# Substitutions in an antibody Fv against a DUF3572 domain-containing protein

The target is a DUF3572 domain-containing protein from *Rhizobium cremeum*: MKNSNIGVPAEETAVSVLTWLAGEPDMFGRFLALSGTRPDQLRQSIKDPAFLAGMLDFLMAHEPTLLAFCEATGTAPEDVVRASQHYTGPTLGSGEY

The starting Fv, numbered sequentially along each chain: VH: EVQLVESGGGLVQPGKSLKLSCEASGFTFSSYIMHWVRQAPGRGLESVAYINRNGSLTKYADAVKGRFTVSRDNAKNLLFLQMNILKSEDTAMYYCARFLPGFDYWGQGTMVTVSS VL: DIQMTQSPSSLPASLGDRVTINCQASQDVSFLLNWYQQKPGKAPKLLIYYADNLEDGVPSRFSGSGSGRDSSFTISSLESEDIGSYYCQQGMPNSFTFGPGTKLEIK

Co-folded model of the target and the binder:
Amino acid sequence: MKNSNIGVPAEETAVSVLTWLAGEPDMFGRFLALSGTRPDQLRQSIKDPAFLAGMLDFLMAHEPTLLAFCEATGTAPEDVVRASQHYTGPTLGSGEY
Amino acid sequence: EVQLVESGGGLVQPGKSLKLSCEASGFTFSSYIMHWVRQAPGRGLESVAYINRNGSLTKYADAVKGRFTVSRDNAKNLLFLQMNILKSEDTAMYYCARFLPGFDYWGQGTMVTVSS
Amino acid sequence: DIQMTQSPSSLPASLGDRVTINCQASQDVSFLLNWYQQKPGKAPKLLIYYADNLEDGVPSRFSGSGSGRDSSFTISSLESEDIGSYYCQQGMPNSFTFGPGTKLEIK
Repeated sequence: MKNSNIGVPAEETAVSVLTWLAGEPDMFGRFLALSGTRPDQLRQSIKDPAFLAGMLDFLMAHEPTLLAFCEATGTAPEDVVRASQHYTGPTLGSGEY
Repeated sequence: EVQLVESGGGLVQPGKSLKLSCEASGFTFSSYIMHWVRQAPGRGLESVAYINRNGSLTKYADAVKGRFTVSRDNAKNLLFLQMNILKSEDTAMYYCARFLPGFDYWGQGTMVTVSS
Repeated sequence: DIQMTQSPSSLPASLGDRVTINCQASQDVSFLLNWYQQKPGKAPKLLIYYADNLEDGVPSRFSGSGSGRDSSFTISSLESEDIGSYYCQQGMPNSFTFGPGTKLEIK
């Protein structure tokens, strides 16, 4: 429903974060280590909603990093929060009205 | 459906200016990084201008820096390219393209010809 | 800027052939590599994003592989509608460059 159409679509935000992080080798390496993702698993992991949720949480866990992303891409911080909610809580967003 | 429609191309003399427009529809325009990509006749593709989602950051190919300016009006779903001091090597088809990931939607292009 | 090369520049092939086009970047672009098809007189069409992800609506005979500096694009069984030019493109943040293209022809 209704929540999937409010603001920037979550998939577009998640792709933007992934692309930005992939261009930041030290930061991306730190995320992969924290998520337990080996480099040879990356291609499969970027399709996994759980990996994307963890990536968004990694970004939001450090405000200077979140702000750097938002400034570079022109993304509102609220849109990152909304994308995180999409990947971590479909049961809240999937209820009928 | 997603649509990008370019306009404003034409024949101009070297040293003159031209402003291209791109009208977006069928998607949330403000959610996308936008590019102007050009293709000279019989040649490959070149991204000449980049603008982030809210317009706060722009980038240009070296060949057009200082001459071209990209801008956007997110309220009106419009992307612009102001081209100043046009040169014969700027002759190309100019495409408006949406990036996420890769250029997943392109306009049909508008032809710019710079000739004496 | 990151320079991109492609090989071959021209590729004659027969219907049903397996076709492979190679792309090389001047520096590591990780998985941030995309493939496009362009038919004469038309805008390019995205086929593959993030090196090996098939864009929606693209036939499964198309595939991509590779990362870092080297990647490839494959058509498993060539069809007549696949004639056109193919471009790779690196999508590193704030640096977007295309390969010179490969013209695919049915012989």

Every structure and binding outcome here is a prediction, and none has been measured.

## VL Tyr50 to His

VL Tyr50, in CDR-L2, packs against target Leu18 and Ile46 and hydrogen-bonds to Thr19 and the Val15 backbone. His is predicted to be unfavorable for binding. It yields no reliable pose, perhaps because the smaller ring cannot span both the hydrophobic and polar partners.

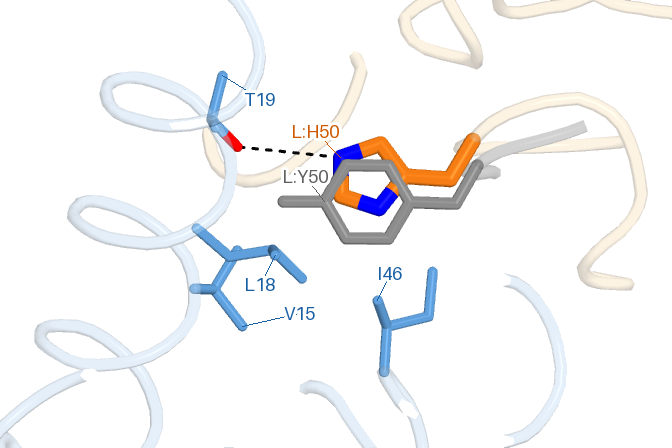
VL Tyr50 to His beside target Val15, Leu18, Thr19 and Ile46, with the old side chain gray, the new one orange and the target blue. The close-ups each come from a single predicted structure, whose polar contacts are dashed; only those that persist from model to model count as bonds in the text.

## VH Leu57 to Phe, VL Asp52 to His

VH Leu57, in CDR-H2, touches target Ala72, while VL Asp52, in CDR-L2, forms a salt bridge with Arg43. Predicted binding moves sharply downward. The complex cannot be placed with confidence, and neither substitution can be singled out.

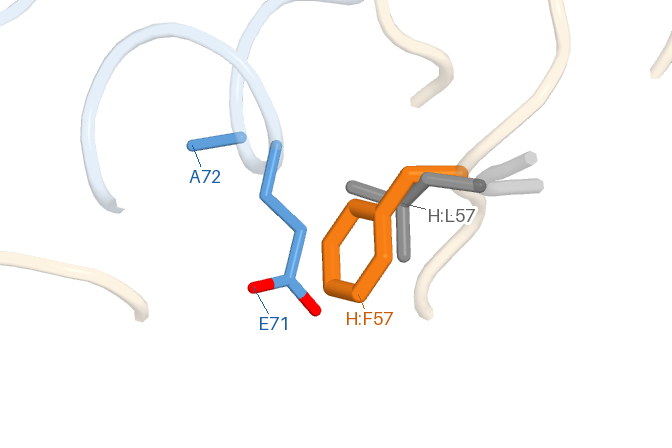
VH Leu57 to Phe, with target Glu71 and Ala72.

## VH Arg53 to Tyr, VL Tyr50 to Val

VH Arg53, in CDR-H2, hydrogen-bonds to target Thr75, lies against Gly74 and pairs backbone to backbone with Thr73. VL Tyr50 covers target Leu18 and Ile46. Modelled binding is much worsened. No dependable pose emerges, plausibly because two hydrogen-bonding side chains are replaced at once.

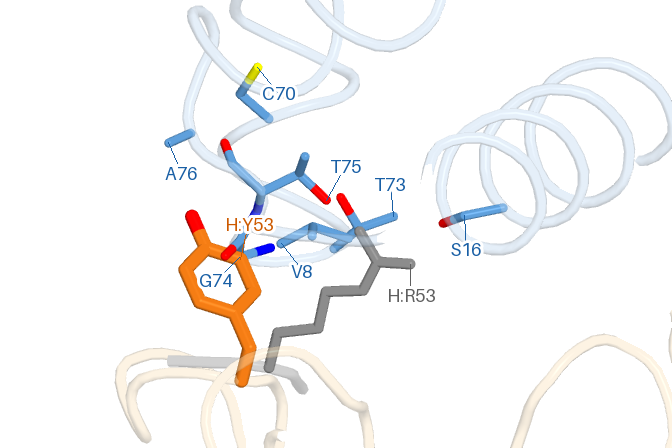
VH Arg53 to Tyr, overlaid on the earlier pose near target Thr73, Gly74 and Thr75.

## VH Asn54 to Leu, VL Leu32 to Asn

VH Asn54, in CDR-H2, rests on target Gly74, and VL Leu32, in CDR-L1, on Thr19 and Ala22. This candidate's predicted hold is far weaker. Its placement is uncertain. An amide may suit that helix face poorly, though the VH substitution could contribute.

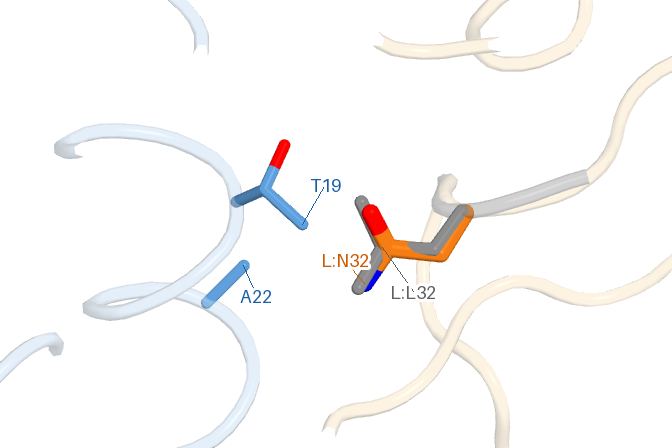
VL Leu32 to Asn, overlaid on the earlier pose beside target Thr19 and Ala22.

## VH Tyr32 to Leu, VL Asp52 to Asn

VH Tyr32, in CDR-H1, packs against and hydrogen-bonds to target Glu12, and VL Asp52 pairs with Arg43. The change is about neutral for predicted binding, so the incumbent stays. Both replacements keep the packing but lose the polar interaction, and VL Tyr50 loses its bond to target Val15. A new hydrogen bond from VH Ser31 to target Glu12 may compensate. The salt bridge appears dispensable here.

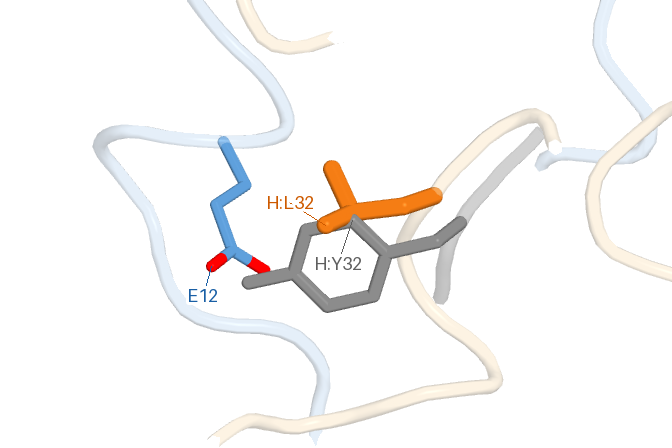
VH Tyr32 to Leu, with target Glu12.

## VH Arg53 to Tyr, VL Tyr50 to Phe

VH Arg53 engages target Thr73 through Thr75, and the VL Tyr50 hydroxyl offers hydrogen bonds at Val15 and Thr19. The computed effect is strongly unfavorable. There is no trustworthy pose. Keeping an aromatic ring at VL 50 is not enough alongside VH Tyr53, but the hydroxyl's own importance remains unresolved.

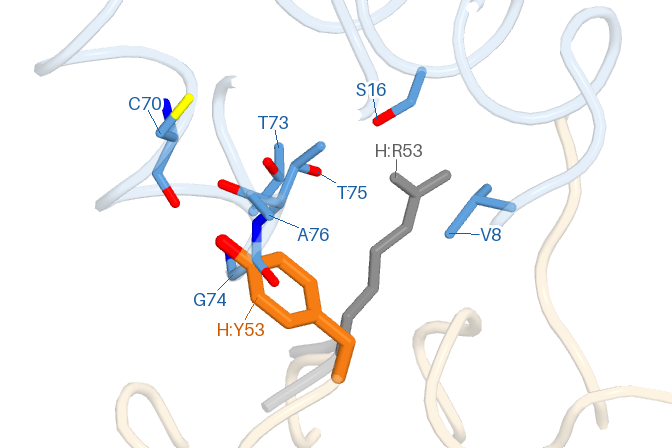
VH Arg53 to Tyr, superposed on the earlier pose by target Thr73, Gly74 and Thr75.

## VH Pro101 to Trp, VL Leu32 to Trp

VH Pro101, in CDR-H3, contacts target Val15, and VL Leu32 meets Thr19 and Ala22 along the same helix. Expected binding falls steeply. The model finds no convincing arrangement, possibly because there is too little room for two indoles.

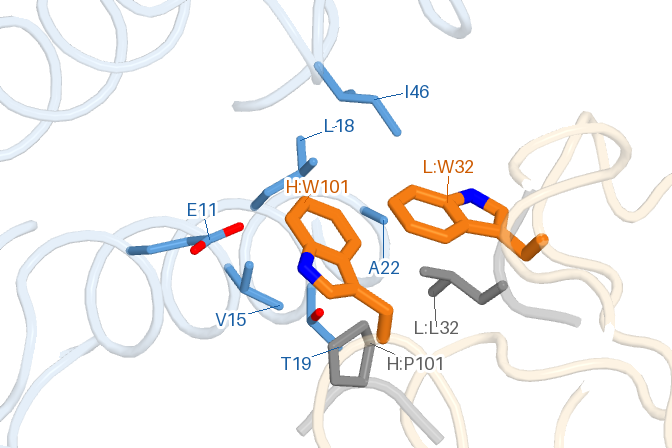
VH Pro101 and VL Leu32 to Trp, near target Val15, Leu18, Thr19 and Ala22.

## VH Ser31 to Gly, VH Asn52 to Leu

VH Ser31, in CDR-H1, touches target Val8. VH Asn52, in CDR-H2, packs on target Thr73 and hydrogen-bonds to the Ala72 backbone. Predicted binding holds roughly steady, and neither substitution is kept. Gly31 only grazes target Val8, while Leu52 lies along Ala72, Thr73 and Gly74, and VH Leu57 loses its contact. Broader packing may offset the lost hydrogen bond.

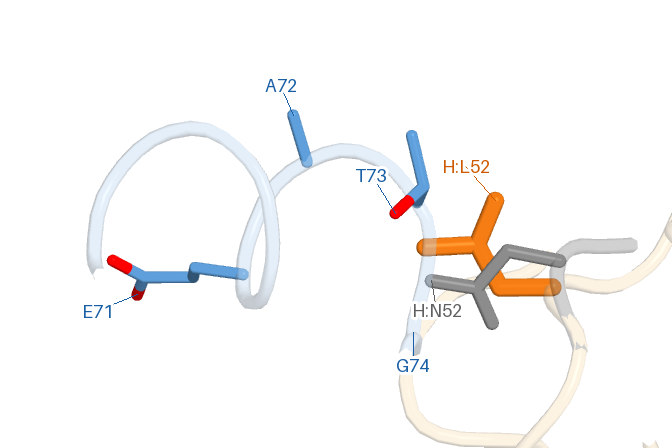
VH Asn52 to Leu, with target Glu71 through Gly74.

## VH Asn54 to Ile

VH Asn54 contacts only target Gly74. With Ile, the modelled hold is stronger, and this candidate becomes the incumbent. Ile54 still meets Gly74, but its neighbors gain contacts: VH Ile33 packs on target Thr73, VH Tyr50 hydrogen-bonds to the Ala72 backbone, and VH Asn52 to the Glu71 backbone. The branched hydrophobic residue may help seat CDR-H2 against the end of this helix.

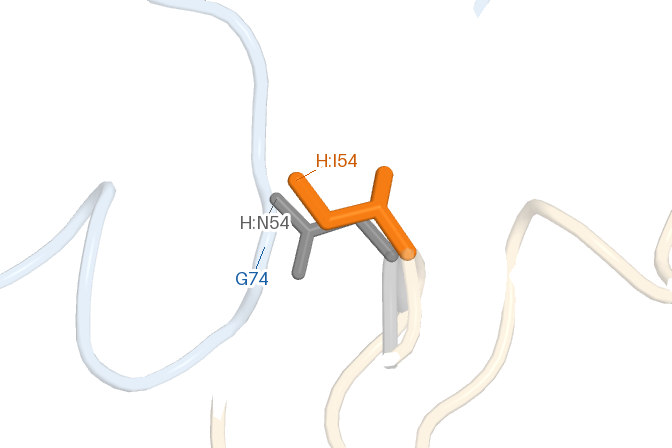
VH Asn54 to Ile, with target Gly74.

## VH Tyr50 to Ile, VL Tyr50 to Val

VH Tyr50 now bonds to the target Ala72 backbone, while VL Tyr50 bridges Val15, Leu18, Thr19 and Ile46. The pair is predicted to hurt binding badly. The pose is unresolved. Neither aliphatic side chain can replace a tyrosine's hydrogen bonding, which may explain the loss.

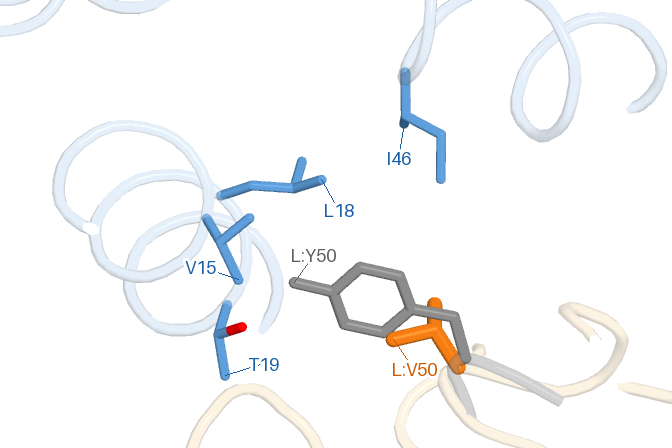
VL Tyr50 to Val, overlaid on the earlier pose with target Val15, Leu18, Thr19 and Ile46.

## VH Asn52 to Tyr, VH Arg53 to Gln

VH Asn52 bonds to the target Glu71 backbone. In this incumbent, VH Arg53 reaches target Val8 and Ser16 as well as Thr73 through Thr75. The predicted effect is highly unfavorable. No firm pose results. Gln may lack the necessary reach, or Tyr may crowd the loop.

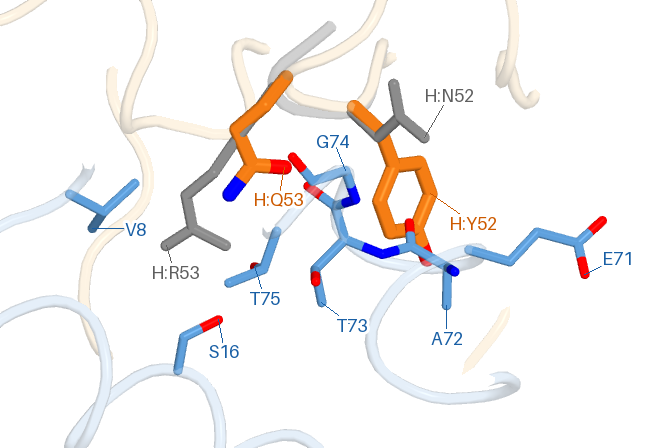
VH Asn52 to Tyr and Arg53 to Gln, overlaid on the earlier pose near target Ser16 and Glu71 through Thr75.

## VH Pro101 to Val, VL Met92 to Ile

VH Pro101 sits on target Val15, and VL Met92, in CDR-L3, on Gly23. Computed binding moves upward, and both substitutions carry forward. Each keeps its partner, while VL Pro93 shifts its packing from target Gly23 to Thr19. Compact, branched side chains may fit this helix better, though their contributions cannot be separated.

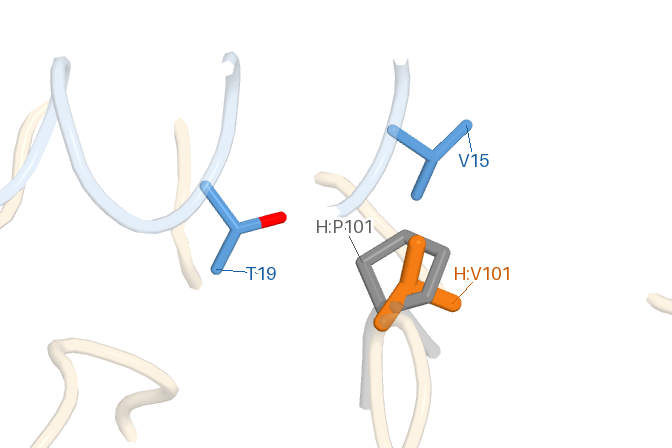
VH Pro101 to Val, with target Val15 and Thr19.

## VH Arg53 to Gly, VL Ile92 to Leu

VH Arg53 hydrogen-bonds to target Ser16, Thr73 and Thr75, and VL Ile92 touches Gly23. Predicted binding worsens greatly. No credible pose is found. Deleting the arginine side chain seems a likelier cause than swapping Ile for its isomer, but neither is tested alone.

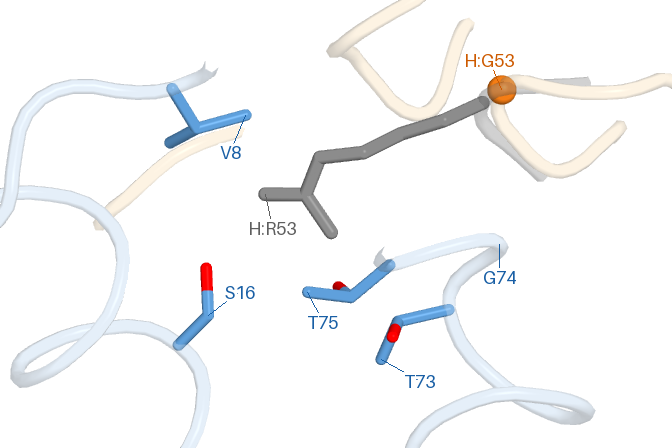
VH Arg53 to Gly, overlaid on the earlier pose with target Val8, Ser16 and Thr73 through Thr75.

## VL Phe31 to Ser

VL Phe31, in CDR-L1, nestles among target Leu18, Ala22, Phe28, Leu42, Arg43 and Ile46. With Ser, the expected hold is far weaker. The Fv cannot be positioned reliably, probably because a small polar residue leaves this largely hydrophobic patch unfilled.

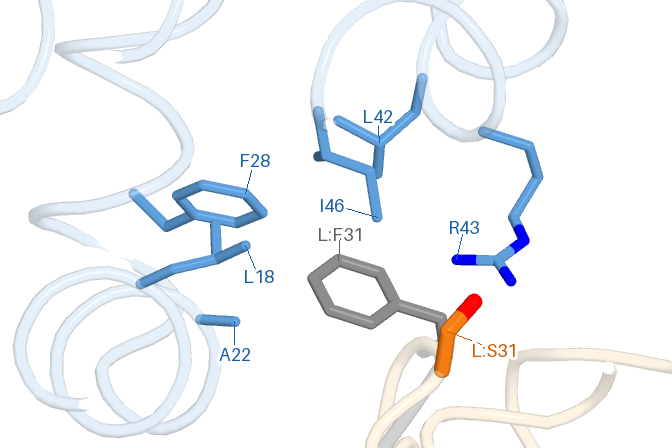
VL Phe31 to Ser, overlaid on the earlier pose among target Leu18, Ala22, Phe28, Leu42, Arg43 and Ile46.

## VH Leu57 to Tyr, VL Pro93 to Ile

VH Leu57 lies against target Ala72, and VL Pro93, in CDR-L3, against Thr19 and Trp20. The change helps predicted binding and gives a new incumbent. Tyr57 merely brushes target Glu71 and Ala72, while Ile93 keeps the proline's partners. The contacts do not explain the gain or assign it to either substitution.

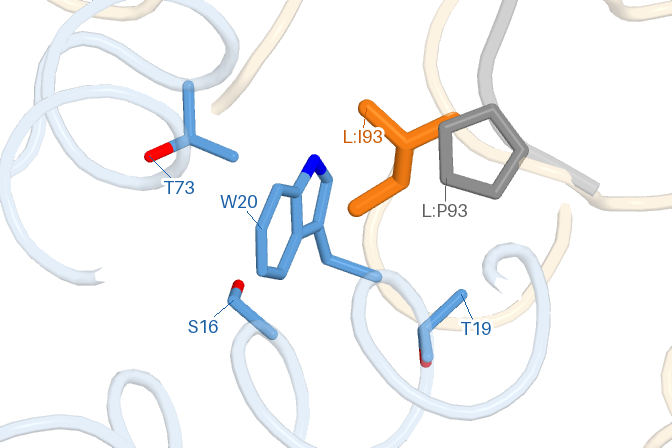
VL Pro93 to Ile, with target Ser16, Thr19, Trp20 and Thr73.

## VH Arg53 to His

VH Arg53 spans target Val8, Ser16 and Thr73 through Thr75. His is predicted to be very unfavorable. It retains only the Val8 contact, and even the backbone hydrogen bond disappears. Arginine's length and guanidinium group probably secure this region, consistent with the earlier Tyr, Gln and Gly candidates.

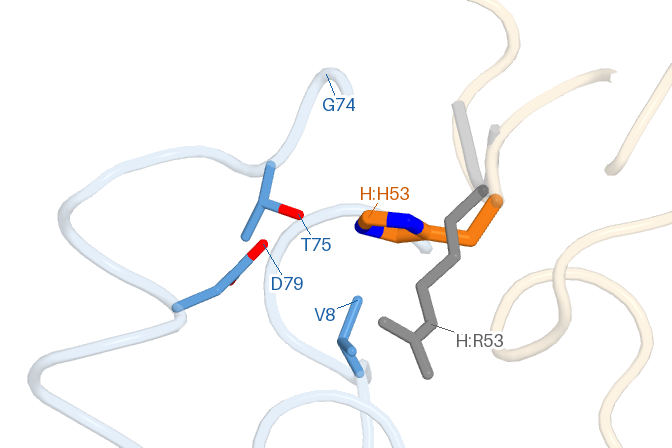
VH Arg53 to His, with the old binder overlaid on the new pose near target Val8, Gly74, Thr75 and Asp79.

## VH Ile54 to Asp

VH Ile54 now only skims target Gly74. With Asp, modelled binding goes down. Asp54 makes the same faint contact, but VH Arg53 loses its packing on target Val8. A negative charge may disturb the neighboring arginine.

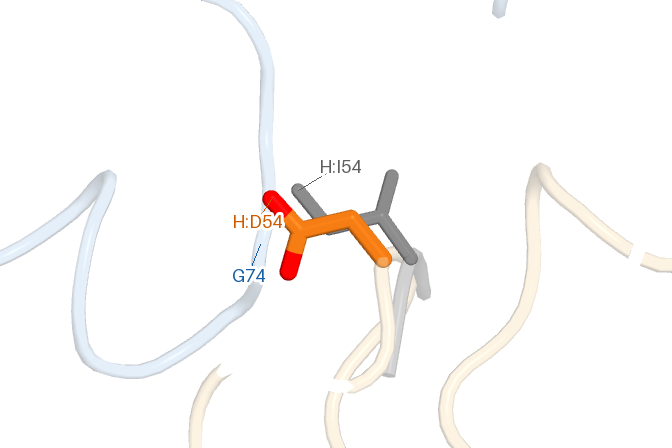
VH Ile54 to Asp, with target Gly74.

## What the predictions favor

The best design carries VH Ile54, Tyr57 and Val101 with VL Ile92 and Ile93. It has a confidently modelled interface and is predicted to bind far better than the starting Fv.

Its sequence is: VH: EVQLVESGGGLVQPGKSLKLSCEASGFTFSSYIMHWVRQAPGRGLESVAYINRIGSYTKYADAVKGRFTVSRDNAKNLLFLQMNILKSEDTAMYYCARFLVGFDYWGQGTMVTVSS VL: DIQMTQSPSSLPASLGDRVTINCQASQDVSFLLNWYQQKPGKAPKLLIYYADNLEDGVPSRFSGSGSGRDSSFTISSLESEDIGSYYCQQGIINSFTFGPGTKLEIK

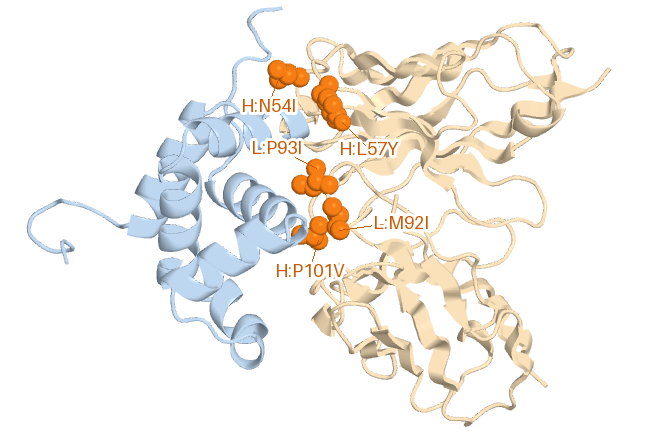
The final complex, with the target pale blue, the binder pale orange and side chains that differ from the start as orange spheres.

The predictions favor a large hydrophobic ring at VL 31, filling the patch around target Leu18, Phe28 and Leu42. They favor Tyr at VL 50, packing on target Leu18 and Ile46 while bonding to Thr19, and Arg at VH 53, linking target Ser16 to Thr75. Single substitutions support all three.

Along the target helix from Glu12 to Gly23, medium-sized aliphatic residues are favored: VH Leu100 and Val101, and VL Leu32, Ile92 and Ile93. The evidence here comes from paired substitutions, and VH Leu100 is never varied. Near target Gly74, VH 54 prefers Ile to Asn or Asp, with VH Tyr50 and Asn52 bonding to the nearby target backbone. VH 31, 32 and 52 and VL 52 tolerate some changes.

The predictions argue against shrinking VL Phe31, replacing VL Tyr50 or VH Arg53, putting Asp at VH 54, or placing Trp at both VH 101 and VL 32.